Side-chain substitutions in a minibinder against a clostridial DUF4397 protein

The target was a DUF4397 domain-containing protein from Clostridia, and the sequence used may represent a single domain of it.

Target sequence: MDKCCCHTPCCPAPVPAEPIDFYAQYGTSYNGASGTYVSFFPVFQEGDGIRLENDTTISLKPGYLYLIDFIFLGTAEADGYMQILPYINGSPRLLYSFFAPAGTERNTSASGSFTTNEAISSEAQLSFRLTYSSVTRNIDLSGAVSVTPLQRY

The site comprised the target's strand residues Y81, Q83, L85, Y87, F98, F99, P101, R129 and T131, together with loop residues D79, G80, S91, P92, L94, L95, S97, A102 and G103. The starting design, a 70-residue minibinder, faced this surface with its first two helices.

Starting design: MFFSDSDRKLEELAEQFAEAYKDEVKEEGLDEEEVRRIISAQLSQVGRFIGYNDESQEEFVDLVIERLQQ

The two are predicted to dock like this:
């Protein structure tokens, strides 16, 4: 009888996890009206699992948990505010939004880090809505977004 | 000059916060617990203007909730 031993060949070796070999970073230099979505340009991209589908929509390959980091600087009015609101698949992620009031200078910043925190069964779409308290002019927004797959499901 | 306007700023900020979130809170049908979590996540930015003490932050939360329920 052929011998198979759990200390040797009868225990299957753990299969190594597939390497995660894609990620992307986007930048913005956006003069935008309140209620619009931030327009991005690519800074770098590894692989095609994360794609900028148009200037405002970042597509995410299904089957992964993603870490999303953002930082924005905006020229909100003094004593006003700007709001950055992430959307995933048309749903606002209000817990991960930033309400960024400005002091006496026309500037403020918003930064955050969050995960998609759920299994994505189909391609997901990520976008960032810009809202602010100015009625007389657009604000200038600069910043970056990094999208990193953390875990395959 | 420094914190001399803190009470005025607290009510102004609560109104601005409620205005910034009211449509999405209504559209998503969020309950008060969910709304309080959203407000709490933003307290670090608000605290720069109203202070980081429990009383002022609790007042801010209550004011935002009141305005969102109008």
């Amino acid at each position: 009888m052929d011998k198979c031993c759990c200390h040797t060949p009868c225990c299957p070796a753990p299969v190594p996890a597939e390497p995660i070999d894609f990620y992307a970073q986007y930048g913005t230099s956006y003069n935008g009206a309140s209620g619009t979505y931030v327009s991005f340009f690519p800074v770098f991209q590894e692989g095609d699992g994360i794609r900028l589908e148009n200037d405002t929509t970042i597509s995410l390959k299904p089957g992964y948990l993603y870490l999303i980091d953002f930082i924005f600087l905006g020229t909100a009015e003094a004593d006003g505010y700007m709001q950055i609101l992430p959307y995933i698949n048309g749903s606002p992620r209000l817990l991960y939004s930033f309400f960024a009031p400005a002091g006496t200078e026309r500037n403020t910043s918003a930064s955050g880090s969050f995960t998609t925190n759920e299994a994505i069964s189909s391609e997901a779409q990520l976008s960032f809505r810009l809202t602010y308290s100015s009625v007389t002019r657009n604000i200038d927004l600069s910043g970056a977004v990094s999208v990193t797959p953390l875990q395959r499901y | 000059m420094f914190f001399s306007d803190s009470d005025r700023k607290l009510e102004e900020l609560a109104e601005q916060f409620a205005e910034a979130y009211k449509d999405e809170v209504k559209e998503e049908g969020l309950d008060e617990e969910e709304v309080r979590r959203i407000i709490s996540a933003q307290l670090s930015q608000v605290g720069r203007f109203i202070g980081y003490n429990d009383e002022s932050q609790e007042e801010f939360v209550d004011l935002v909730i009141e305005r969102l329920q109008q």

All structures and binding effects described here were computed, and none is an experimental finding. In each round, substitutions were made in the best binder so far, termed the current lead, and the variant was compared with it.

Round 1. A41Y and F49K were introduced together in helix 2, where A41 had grazed target L95 and F49 had rested against target P101, A102 and G103. The pair shifted predicted binding far in the unfavorable direction, and the starting design remained the lead. No reliable pose was obtained. Lysine may have been a poor replacement for an aromatic ring on this uncharged patch, but the round did not separate the two substitutions.

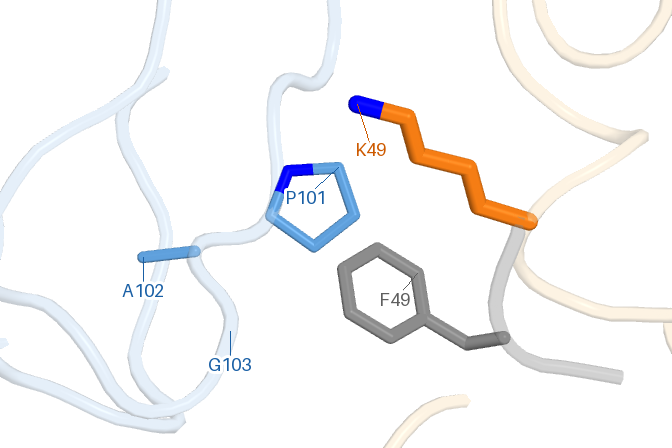
F49K near target P101, A102 and G103, superposed on the earlier design's pose, with the old side chain gray, the new one orange and target residues blue. Here and below, any dashes link polar atoms that lie close in one sampled model; a bond that most other predictions lack is treated as absent in the text.

Round 2. Y21H replaced a helix 1 tyrosine that had contacted target Q83, L94, S97 and F99 and hydrogen-bonded to S97. For predicted binding, the substitution was very harmful, and it was discarded. The variant could not be placed on the target with confidence. The smaller, more polar imidazole probably could not both cover the nonpolar surface and reach S97.

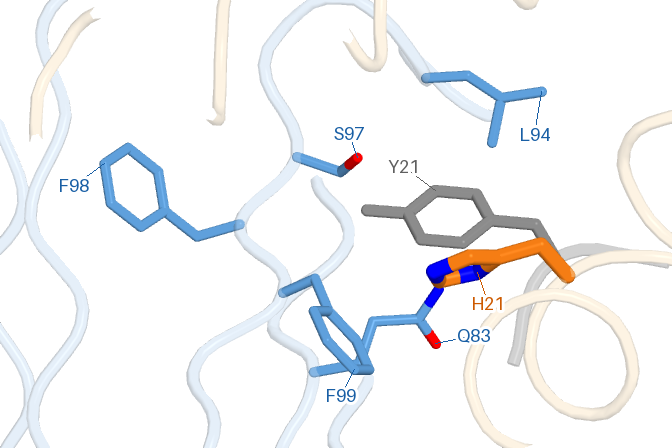
Y21H near target Q83, L94, S97, F98 and F99, superposed on the earlier design's pose.

Round 3. Q42F replaced a helix 2 glutamine that had hydrogen-bonded to the backbone of target S97 and F99 and lain against F98. Predicted engagement of the target waned sharply, and the lead was kept. The modelled pose was uncertain. A phenyl ring cannot form the amide's hydrogen bonds, so it may have left exposed backbone groups without a partner while adding bulk.

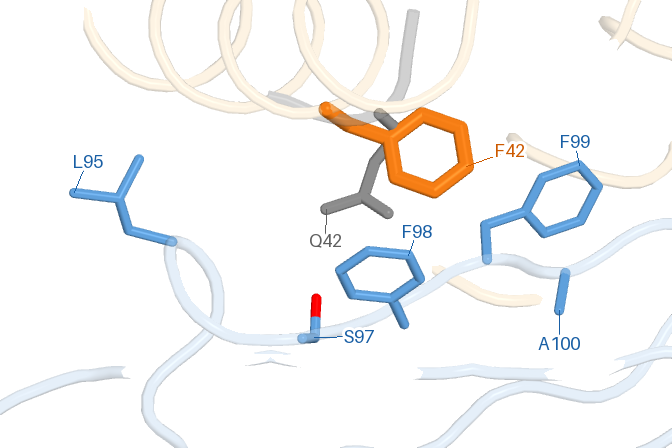
Q42F near target L95, S97, F98 and F99, superposed on the earlier design's pose.

Round 4. Q16L was combined with Y21H in helix 1. Q16 had hydrogen-bonded to the backbone of target D79 and touched Y81 and F99, while Y21 had bridged target Q83, L94, S97 and F99. Placed in the current lead, the pair weakened predicted binding greatly and was dropped. L16 lay against target G80, Y81 and F99 without the hydrogen bond. H21 bonded to target Q83 and kept F99 but lost L94 and S97, and the bond from the backbone of binder A20 to Q83 disappeared. Because Y21H had been damaging alone, the effect of Q16L was unresolved.

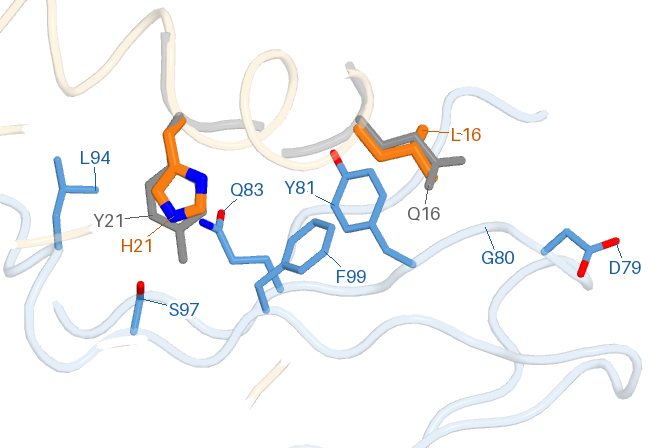
Q16L and Y21H with target D79, Y81, Q83, L94, S97 and F99.

Round 5. Y21F removed the hydroxyl from the tyrosine that had bonded to target S97, and L30Y enlarged a binder loop residue that had only brushed target L94. The combination was predicted to be highly detrimental and was not retained. F21 still contacted target L94, S97 and F99 but lost Q83 and the hydrogen bond, while Y30 settled against L94. This was consistent with a role for the hydroxyl, although L30Y could also have been responsible.

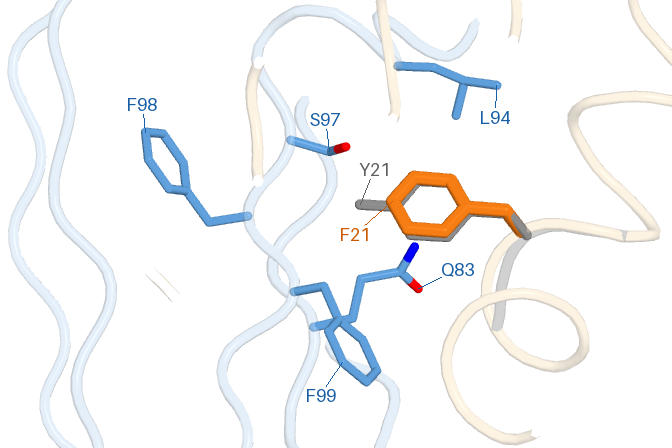
Y21F with target Q83, L94, S97, F98 and F99.

Round 6. F17V in helix 1 was paired with I38R in helix 2. F17 had lain against target F99, and I38 against target L94. Modelled engagement fell steeply, leaving the lead unchanged. No dependable arrangement of the complex emerged. Valine might have been too short to reach F99, and arginine brought a charge to a hydrophobic contact, so either could have explained the loss.

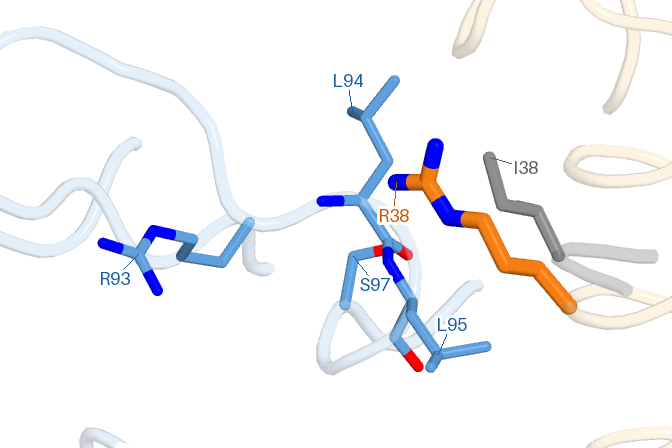
I38R near target R93, L94, L95 and S97, superposed on the earlier design's pose.

Round 7. F17N alone replaced the binder ring adjoining target F99. It moved predicted binding strongly for the worse and was set aside. The binding geometry could not be assigned with confidence. A small polar amide presumably could not supply the nonpolar surface that phenylalanine offered to F99, and it may also have loosened the binder's own helix packing.

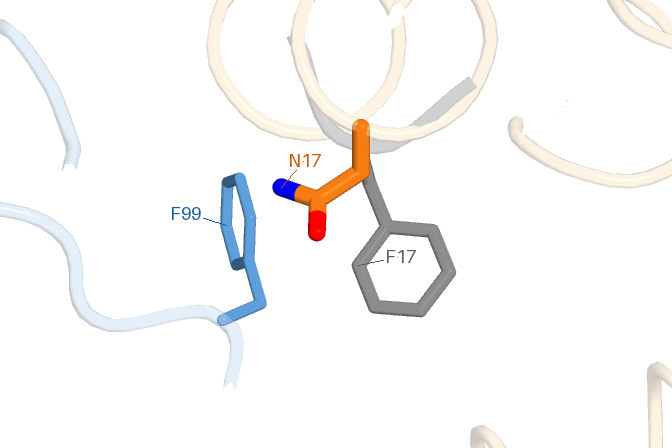
F17N near target F99, superposed on the earlier design's pose.

Round 8. A41Y was tested alone, at the position that had made only marginal contact with target L95. For predicted binding it was harmful, and alanine was kept. Y41 pressed against L95, while binder E24 gained a hydrogen bond to target Y87 and binder V46 reached target F98. However, binder Q42 and Q45 lost F98, and binder F49 lost target A102, suggesting that the large ring displaced helix 2. The loss was milder than in round 1, implying that F49K had added to the damage there.

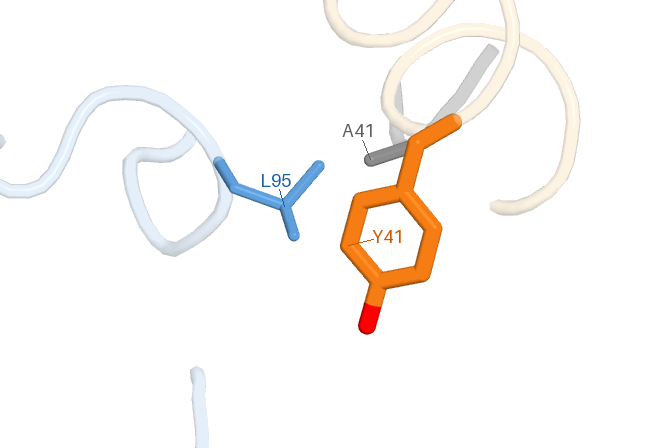
A41Y with target L95.

Round 9. A20I and E24Q were made together in helix 1. A20 had sat against target Y81 and F99, with its backbone bonded to Q83. E24 had contacted target L85, P92 and L94 and formed a salt bridge with R129. Predicted engagement by this variant dropped markedly, and it was abandoned. It yielded no trustworthy pose. Isoleucine may have crowded a space suited to alanine, and glutamine removed the charge pairing, but neither effect was isolated.

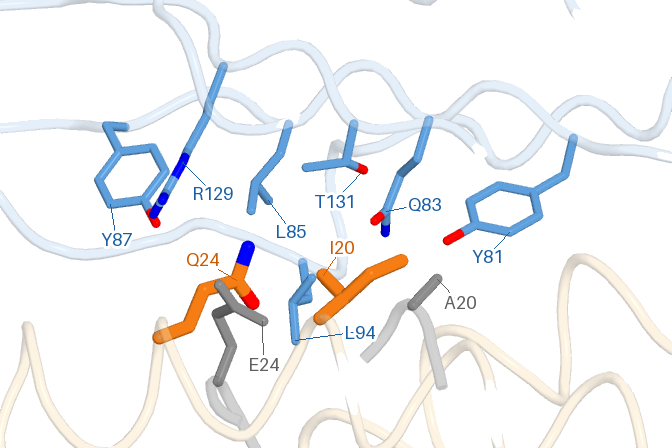
A20I and E24Q with target Y81, Q83, L85, L94 and R129.

Round 10. R37M and I38A altered neighboring helix 2 residues, of which R37 had skimmed target L95 and I38 had rested on target L94. Together they shifted predicted binding very unfavorably, so the starting design stayed in place. The variant's position on the target was again unclear. Truncating I38 plausibly uncovered L94, although a contribution from R37M could not be excluded.

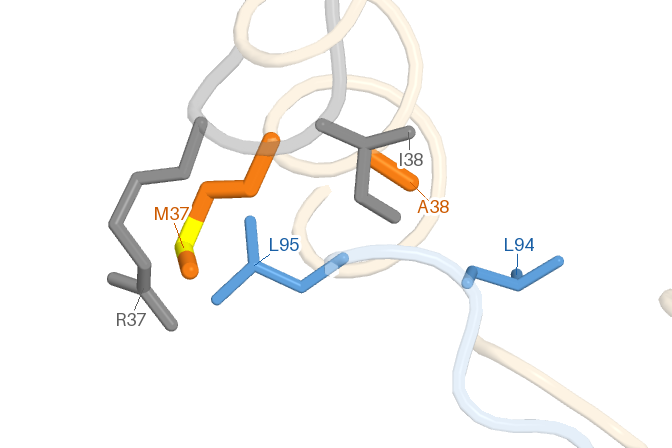
R37M and I38A with target L94 and L95.

Round 11. E12K reversed the charge of a helix 1 residue that had made no persistent contact with the target. For predicted binding it was beneficial, and the variant became the current lead. K12 hydrogen-bonded to the backbone of target D79. Elsewhere, binder A20 gained side-chain contact with target Q83, binder E24 bonded to target Y87, and binder Q42 closed against target F99. Lysine can donate a hydrogen bond to a backbone carbonyl, which glutamate cannot, and its charge probably suited the acidic D79.

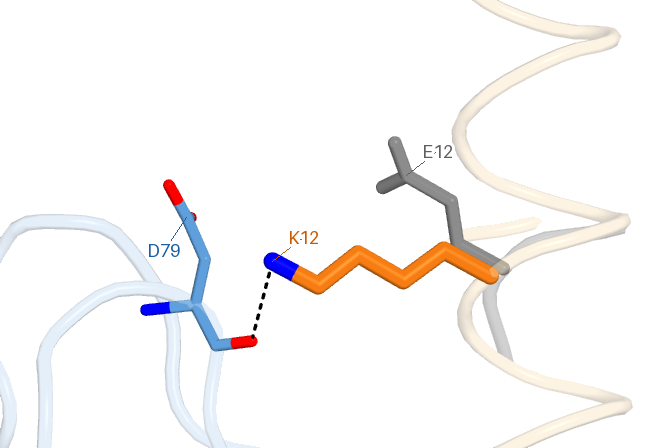
E12K with target D79.

Round 12. Q42H replaced the glutamine that had bonded to the backbone of target S97 and F99 and touched F98 and F99. Predicted engagement waned, and the E12K design remained the lead. H42 reproduced all of these interactions, so the contacts did not explain the decline.

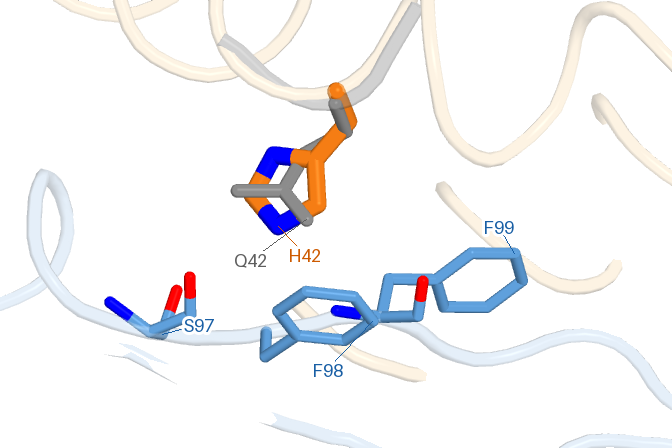
Q42H with target S97, F98 and F99.

Round 13. K12E reverted the lysine that had bonded to the backbone of target D79, and L30I changed the loop residue at the fringe of target L94. The pair left predicted binding about where it was, and the lead was retained. E12 had no lasting target contact, and I30 was as peripheral as leucine. Either L30I offset the reversion or the advantage of K12 was less firm than round 11 had suggested.

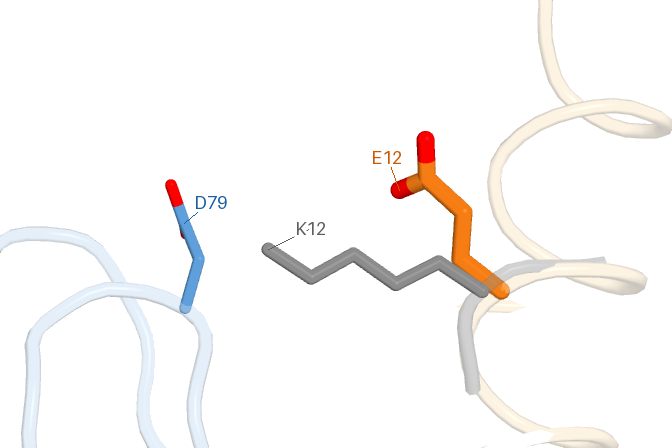
K12E with target D79.

Round 14. A41K lengthened the small helix 2 residue bordering target L95. The substitution was predicted to be severely harmful and was not carried forward. K41 lay against L95, but binder L13 lost contact with target F99. As with tyrosine, a larger side chain here may have disturbed the seating of the binder, and a charge beside leucine could have added to the cost.

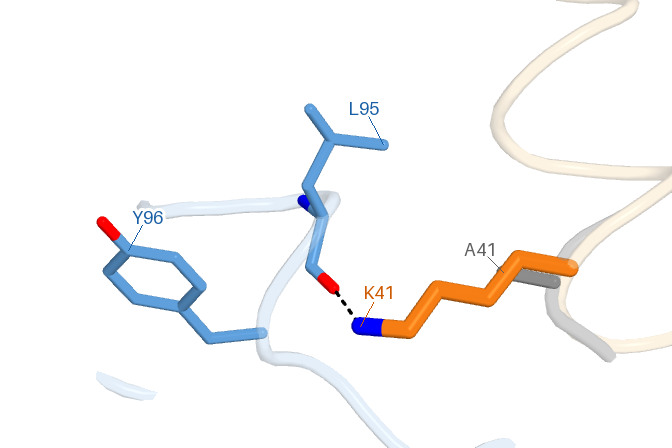
A41K with target L95 and Y96.

Round 15. F17L was combined with Q45L. F17 had adjoined target F99, while Q45, in helix 2, had touched target F98 and bonded to the F99 backbone. Computed engagement diminished greatly, and the lead was unchanged. L17 still met F99, and L45 contacted F98 and F99 without the hydrogen bond. Binder Q16 reached target G80, but binder Y21 lost target L94 and F99, and binder Q42 lost F98. Either substitution might have unsettled this central region.

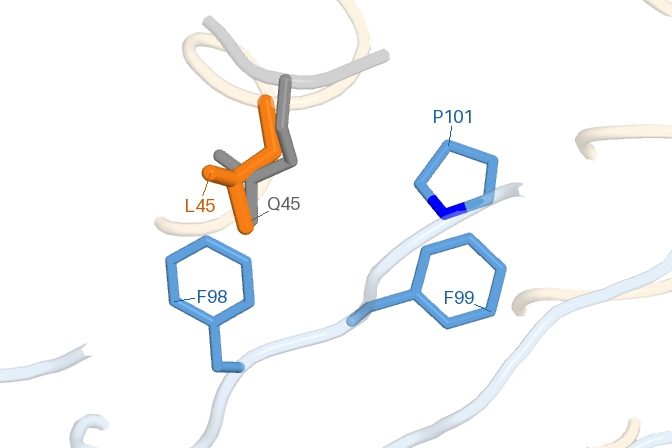
Q45L with target F98, F99 and P101.

Round 16. K12R exchanged the lysine bonded to the backbone of target D79 for another basic residue. It left predicted binding essentially unaltered, and lysine was kept. R12 preserved the hydrogen bond and also lay against D79, suggesting that either long, positively charged donor could serve.

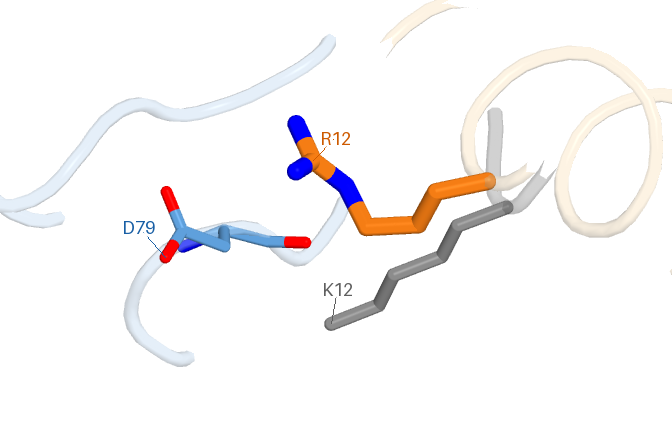
K12R with target D79.

Round 17. E24T and Q42N shortened a side chain in each helix. E24 had contacted target L85, P92 and L94, bonded to Y87 and paired with R129. Q42 had bonded to the backbone of target S97 and F99 and touched F98 and F99. For predicted binding the pair was beneficial, and the variant became the current lead. T24 kept the nonpolar contacts, lost Y87 and replaced the salt bridge with a hydrogen bond to R129. N42 retained only its contact and backbone bond with F99. Shorter polar side chains may have fitted with less strain, but the contacts alone did not explain the gain, and neither substitution could be credited separately.

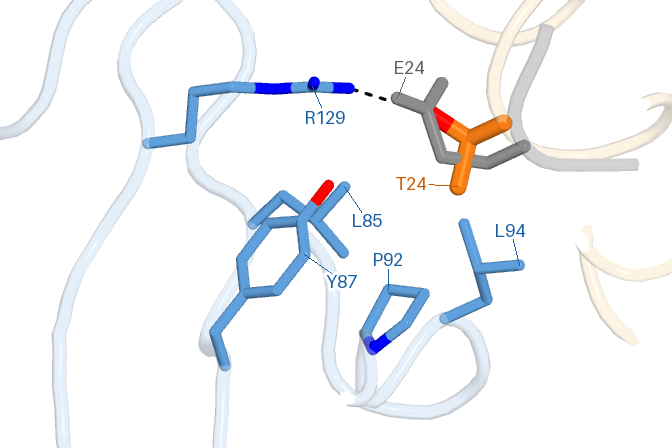
E24T with target L85, Y87, P92, L94 and R129.

Round 18. Q45S shortened the glutamine that had touched target F98 and bonded to the F99 backbone. Predicted engagement persisted roughly unchanged, and the substitution was not adopted. S45 maintained both interactions, suggesting that hydrogen-bonding ability mattered more here than length.

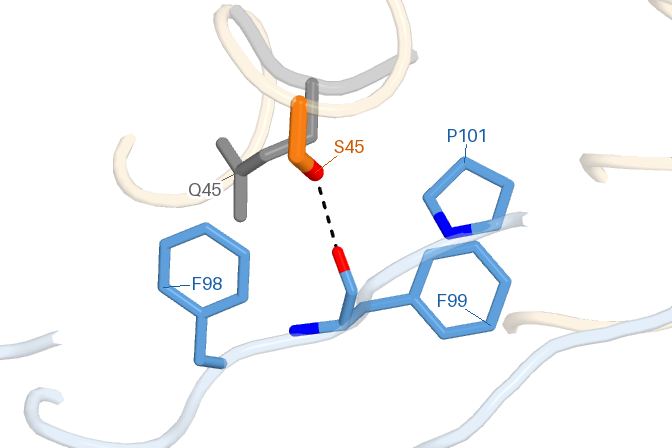
Q45S with target F98, F99 and P101.

The best design overall was that of round 17, carrying E12K, E24T and Q42N. It was predicted to bind far better than the starting design, and its interface was modelled with confidence.

Final design: MFFSDSDRKLEKLAEQFAEAYKDTVKEEGLDEEEVRRIISANLSQVGRFIGYNDESQEEFVDLVIERLQQ

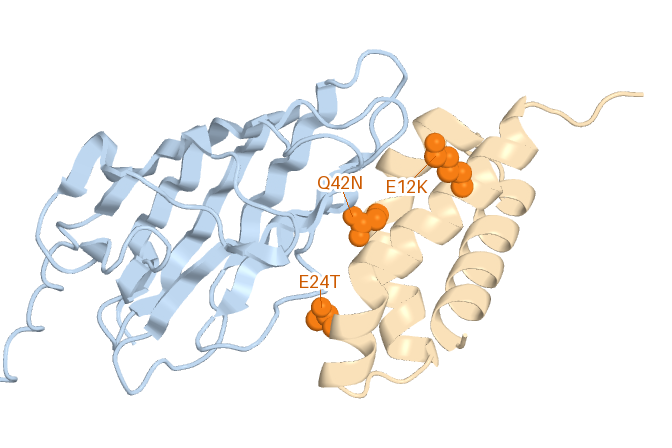
The final complex, with the target pale blue, the binder pale orange and side chains that differ from the start shown as orange spheres.

Overall, the predictions favored a nonpolar center around target F99, formed by binder L13, F17, A20, Y21 and V46. The clearest requirements were an aromatic residue at binder position 17 and tyrosine at 21, whose hydroxyl could reach target S97. Binder I38 on target L94 and F49 on target P101 to G103 also appeared worth keeping hydrophobic, as did the compact A20, although these were changed only in pairs.

Around that center, the predictions favored hydrogen-bonding side chains. Binder N42 and either glutamine or serine at 45 suited the target F99 backbone, while T24, adopted together with N42, met target R129 without needing a salt bridge. Near target D79, the preferred arrangement kept binder Q16 and placed lysine or arginine at 12, with some doubt about the benefit of that charge. The changes to avoid were smaller polar residues at binder positions 17 and 21, rings at 42, and large side chains at 41, where closer contact with target L95 came with weaker predicted binding.